# Side-chain chemistry at an antibody interface with human CHERP

This site on human calcium homeostasis endoplasmic reticulum protein (CHERP) poses a mixed chemical problem. Its largely helical surface sets lysines, arginines and an aspartate beside leucines and tyrosines, so a binder must cover nonpolar groups while compensating charged ones for the water they lose. The binder here is an antibody Fv. All structures and changes in binding below are computational predictions, and none is measured.

Target sequence: ETQLDMNEFDNLLQPIIDTCTKDAISAGKNWMFSNAKSPPHCELMAGHLRNRITADGAHFELRLHLIYLINDVLHHCQRKQARELLAALQKVVVPIYCTSFLAVEEDKQQKIARLLQLWEKNGYFDDSIIQQLQSPALGLG

Starting design: VH: EVQLVQSGAEVKKPGESLRISCKGSGYTFTSYYIHWVRQAPGQGLEWMGAIHPSGGTTGYNQKFKGRVTISADKSISTAYLQWSSLKASDTAMYYCARDFWEGEFEYFDYWGQGTLVTVSS VL: AIQLTQSPSSLSASVGDRVTITCSATESVNYLYWYLQKPGQSPQLLIYYASNRATGVPDRFSGSGSGTDFTLKISRVEAEDVGVYYCQQWQDYPLTFGQGTKVEIK

Antibody residues are labelled heavy or light and numbered sequentially along each chain, and unlabelled residues belong to the target. Each mutant is made from, and compared with, the working design, meaning the best one so far.

## 1. Light Q91H

Light Q91H, in CDR-L3, is predicted to be strongly beneficial. With glutamine here, the antibody has no reliable placement on the target. The histidine lies against His75 and Arg79 and makes a backbone hydrogen bond with His75, suggesting that its flat ring helps seat the loop. This mutant becomes the working design.

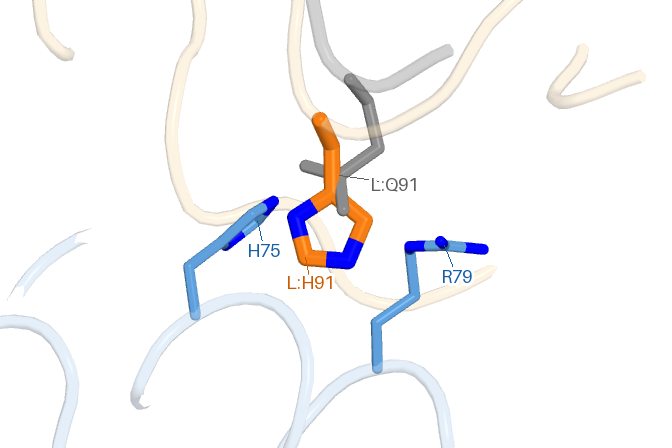
Light Q91H beside His75 and Arg79, with the old side chain gray, the new one orange and target residues blue. Dashes in these pictures mark polar contacts in a single prediction; the text goes by what most predictions agree on, which may be fewer bonds.

## 2. Heavy G103A

In CDR-H3, heavy G103A is predicted to be strongly deleterious. The glycine only grazes Tyr68 and Asn71, yet alanine leaves the binding mode uncertain. The loop may lack room for a methyl group, or need a backbone conformation that favors glycine.

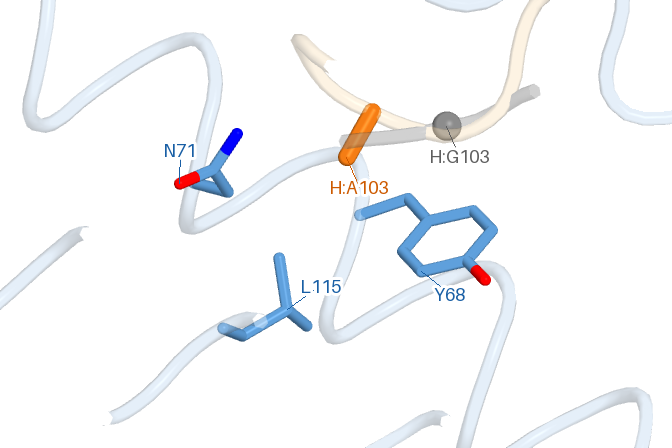
Heavy G103A with target Tyr68, Asn71 and Leu115.

## 3. Heavy W101Y

The prediction for heavy W101Y, also in CDR-H3, is strongly deleterious. Tryptophan spreads across Cys20, Thr21, Lys22 and Ile25, whereas the tyrosine mutant cannot be placed reliably. A single ring probably covers too little of this patch, where loop meets helix.

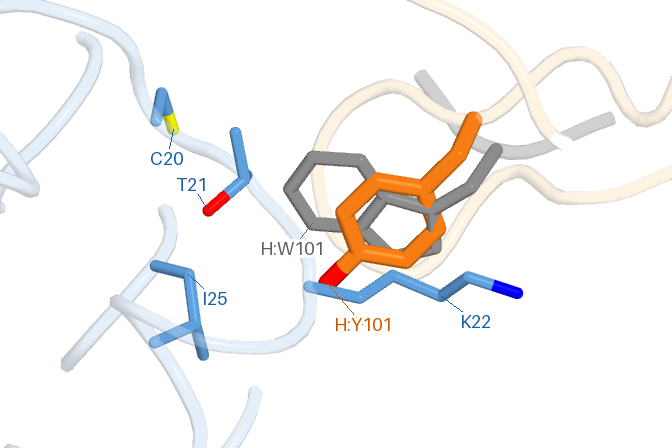
Heavy W101Y with target Cys20, Thr21, Lys22 and Ile25.

## 4. Heavy D99E

Heavy D99E lengthens a CDR-H3 acid and is predicted to be strongly deleterious. The aspartate forms a salt bridge with Lys22, while glutamate yields no dependable complex. Since the charge is unchanged, the position of the carboxylate is likely what matters.

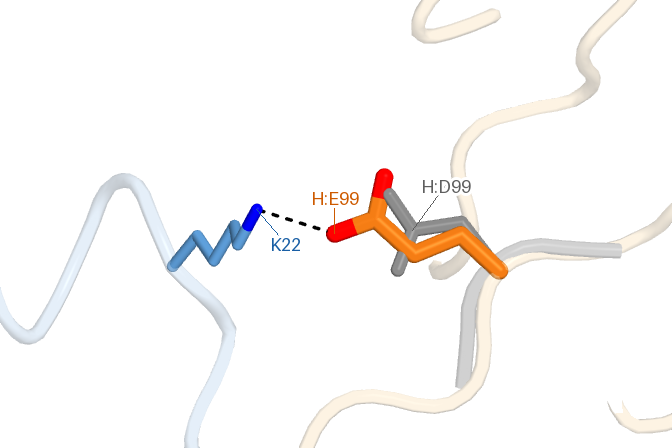
Heavy D99E with target Lys22, the old binder overlaid on the new pose.

## 5. Heavy F105E

Heavy F105E, in CDR-H3, is predicted to be beneficial. Phenylalanine rests against Arg114, and glutamate makes only marginal contact with it, so direct contacts do not explain the gain. Longer-range attraction to this basic surface may contribute. The mutation joins the working design.

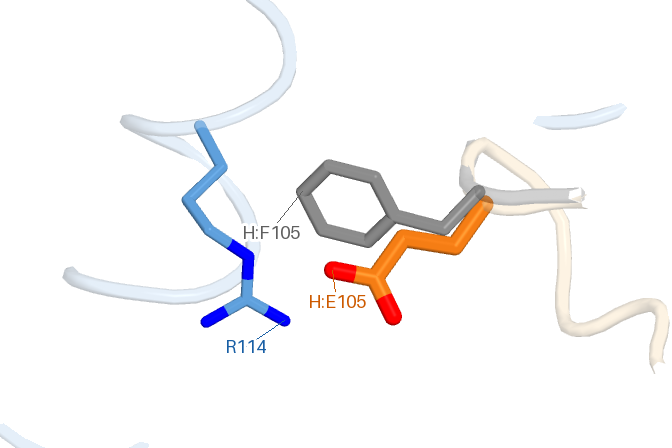
Heavy F105E with target Arg114.

## 6. Heavy W101M

A strongly deleterious effect is predicted for heavy W101M. Without the indole lying over Cys20, Thr21, Lys22 and Ile25, the antibody has no trustworthy pose. Methionine is hydrophobic but narrow and flexible, which suggests that this patch calls for a broad, rigid partner.

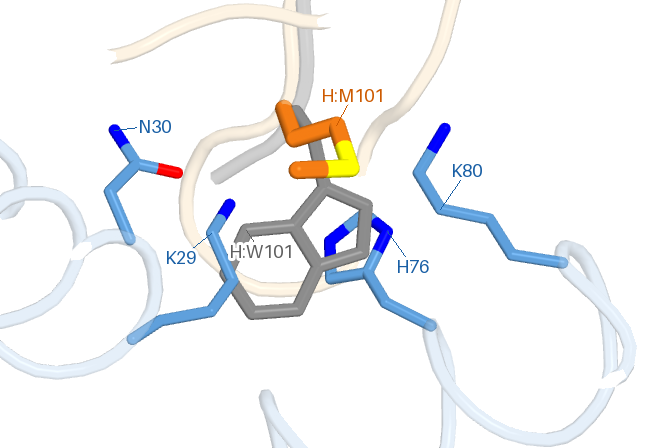
Heavy W101M with target Lys29, Asn30, His76 and Lys80, the old binder overlaid on the new pose.

## 7. Heavy Y33N and heavy H52G

Together, heavy Y33N in CDR-H1 and heavy H52G in CDR-H2 are predicted to be deleterious. The tyrosine packs against Lys22 and Asp23 and hydrogen bonds to Asp23, which the histidine also contacts. Their smaller replacements merely brush Lys22 and Asp23, respectively, and light Tyr93 loses its hydrogen bond to Lys22. New hydrogen bonds to Tyr68 and Lys121 apparently fail to compensate. The cost cannot be assigned to either mutation alone.

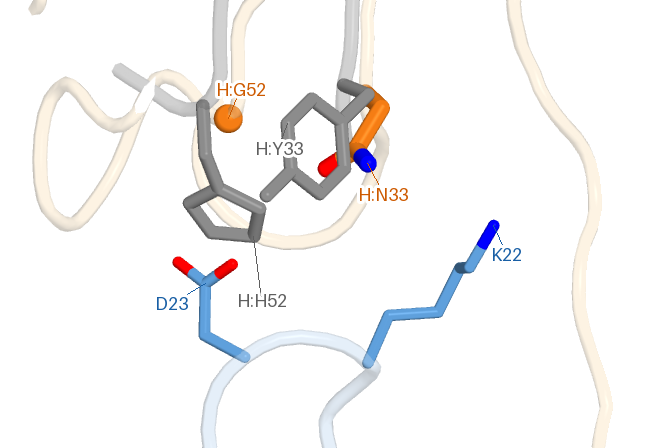
Heavy Y33N and heavy H52G with target Lys22 and Asp23.

## 8. Heavy Y33Q and light D92Y

Combining heavy Y33Q with light D92Y, in CDR-L3, is predicted to be strongly deleterious. Heavy Gln33 still meets Lys22 but gives up Asp23, and light Tyr92 lies against Arg79 without the aspartate's salt bridge. Light His91 also loses its hold on His75, and light Tyr93 its bond to Lys22. Hydrogen bonds form elsewhere to Tyr68, Asn71 and His75, but the lost pairings seem to count for more. Either mutation, or both, could be responsible.

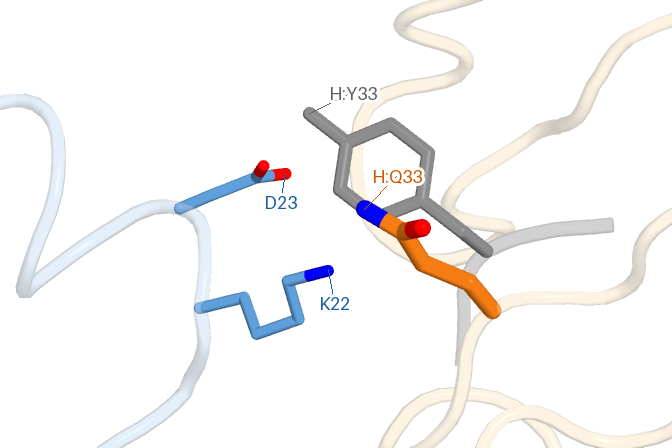
Heavy Y33Q with target Lys22 and Asp23.

## 9. Heavy E106D

Heavy E106D, which shortens a CDR-H3 acid, is predicted to be strongly deleterious. The glutamate forms a salt bridge with Lys22, and with aspartate no well-defined complex emerges. The longer side chain plausibly reaches the lysine more easily.

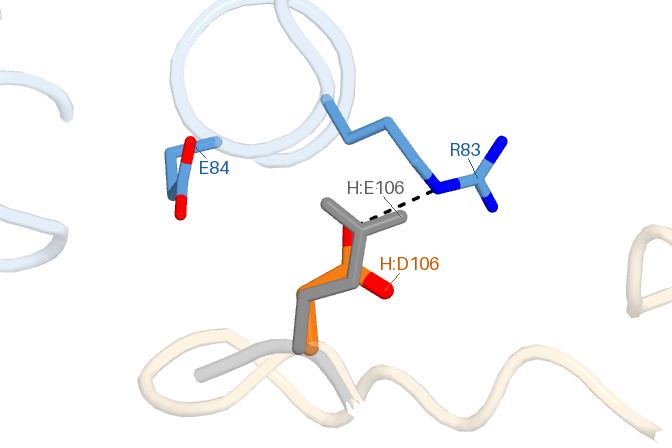
Heavy E106D with target Arg83 and Glu84, the old binder overlaid on the new pose.

## 10. Heavy H52N and heavy E104F

The pairing of heavy H52N with heavy E104F, in CDR-H3, is predicted to be beneficial. Heavy Asn52 hydrogen bonds to Asp23, where histidine offers only packing. Heavy Phe104 forfeits the glutamate's salt bridge with Arg114 but extends its packing from Tyr68 and Leu115 to Lys111, Arg114 and Leu118. Light Tyr93 loses its hydrogen bond to Lys22. The gain could come from the new polar bond, the wider packing or both, and both mutations are carried forward.

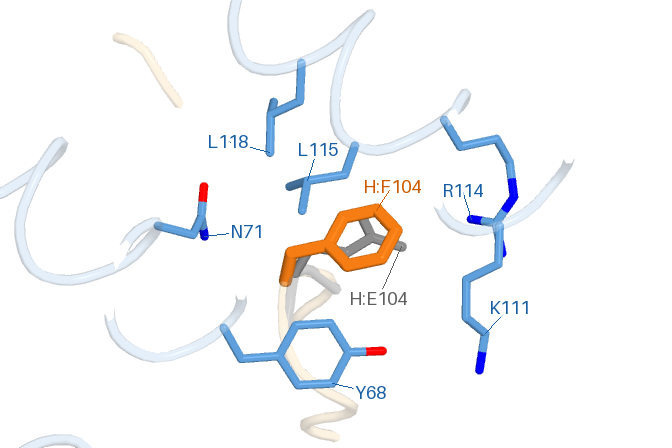
Heavy E104F with target Tyr68, Asn71, Lys111, Arg114, Leu115 and Leu118.

## 11. Heavy N52I and heavy G103F

The mutant carrying heavy N52I and heavy G103F is predicted to be strongly deleterious. Isoleucine loses the hydrogen bond to Asp23, although heavy Thr57 supplies another. Heavy Phe103 reaches Phe60, Leu64 and Lys111 and makes a backbone hydrogen bond with Tyr68. Meanwhile, heavy Trp101 loses its packing with Ile25, heavy Tyr33 its packing with Asp23, and heavy Glu102 its salt bridge with Lys111. Added bulk may displace the loop, consistent with heavy G103A, but neither mutation is tested alone.

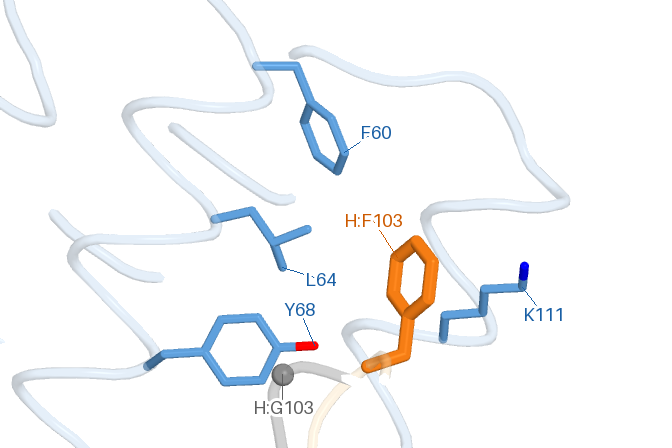
Heavy G103F with target Phe60, Leu64, Tyr68 and Lys111, the old binder overlaid on the new pose.

## 12. Heavy E106D

In the working design that now includes heavy Asn52 and heavy Phe104, heavy E106D is predicted to be deleterious. Aspartate keeps the salt bridge with Lys22 but loses the glutamate's packing against it, and heavy Tyr33 no longer rests on Asp23. Light Asn30 gains a hydrogen bond to Tyr124. The penalty is smaller than in mutant 9, though the extra methylene again appears useful.

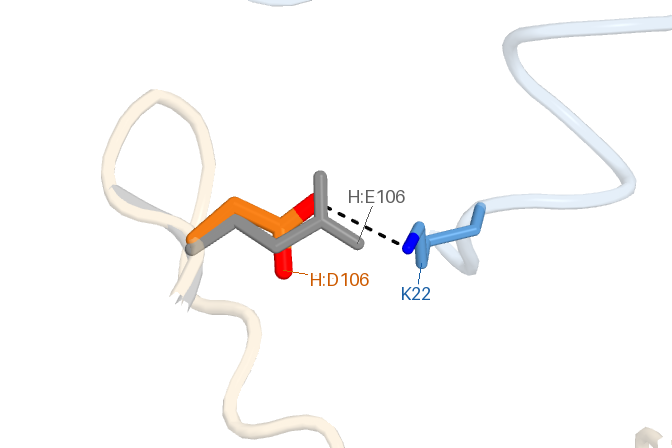
Heavy E106D with target Lys22.

## 13. Heavy F104D

Heavy F104D is predicted to be neutral. Aspartate gives up the ring's wider packing but keeps Tyr68 and Leu115 and forms a salt bridge with Arg114. Heavy Glu102 switches its salt bridge from Lys111 to Arg114, while heavy Glu105 goes from bridging Arg114 to lying against it. Charge pairing seems to offset the lost coverage, which cautions against crediting phenylalanine alone for mutant 10. The working design keeps heavy Phe104.

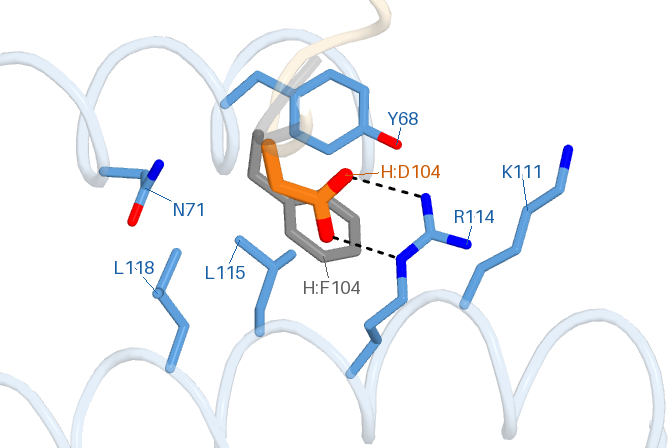
Heavy F104D with target Tyr68, Asn71, Lys111, Arg114, Leu115 and Leu118.

## 14. Heavy W101G

For heavy W101G, the predicted effect is strongly deleterious. Glycine has no side chain to cover Cys20, Thr21, Lys22 and Ile25, and the antibody's placement becomes unreliable. As with tyrosine and methionine, the missing indole surface is the likely cause.

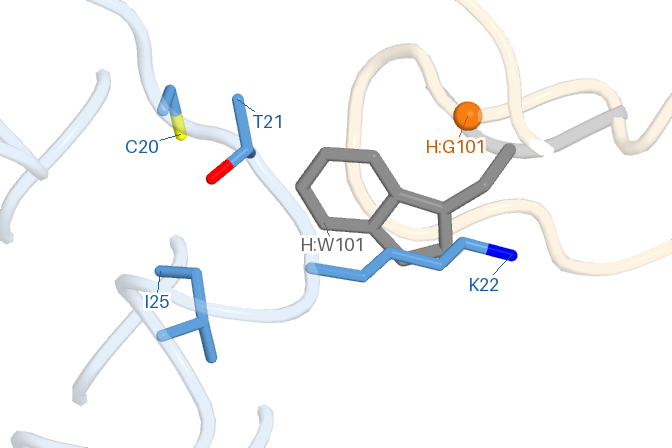
Heavy W101G with target Cys20, Thr21, Lys22 and Ile25.

## The resulting interface

The best design overall is mutant 10, which carries light Q91H and heavy H52N, E104F and F105E. It has a confidently modelled interface and is predicted to bind far better than the starting design.

Final design: VH: EVQLVQSGAEVKKPGESLRISCKGSGYTFTSYYIHWVRQAPGQGLEWMGAINPSGGTTGYNQKFKGRVTISADKSISTAYLQWSSLKASDTAMYYCARDFWEGFEEYFDYWGQGTLVTVSS VL: AIQLTQSPSSLSASVGDRVTITCSATESVNYLYWYLQKPGQSPQLLIYYASNRATGVPDRFSGSGSGTDFTLKISRVEAEDVGVYYCQQWHDYPLTFGQGTKVEIK

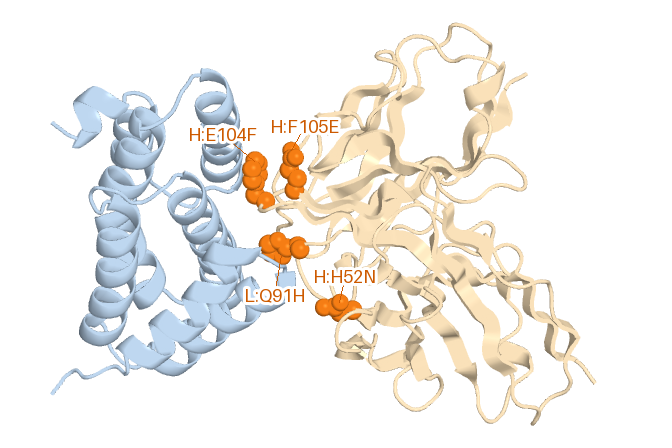
The whole final complex, with the target pale blue, the binder pale orange and side chains that differ from the start as orange spheres.

The predictions favor an acidic CDR-H3 built around heavy Trp101, which covers Cys20, Thr21, Lys22 and Ile25. Heavy Asp99 and heavy Glu106 pair with Lys22, heavy Glu102 with Lys111, and heavy Glu105 with Arg114. Heavy position 104 accepts either phenylalanine for packing or aspartate for charge pairing.

Around this loop, the favored design offers Asp23 hydrogen-bond donors at heavy Tyr33 and heavy Asn52. Light His91 sets a ring against His75 and Arg79, light Asp92 pairs with Arg79, and light Tyr31 and light Tyr49 cover Leu118.

The predictions disfavor shrinking heavy Trp101, adding a side chain at heavy Gly103, or changing the length of either acid at Lys22. On the weaker evidence of double mutants, they also advise against giving up the polar contacts of heavy Tyr33, heavy Asn52 and light Asp92.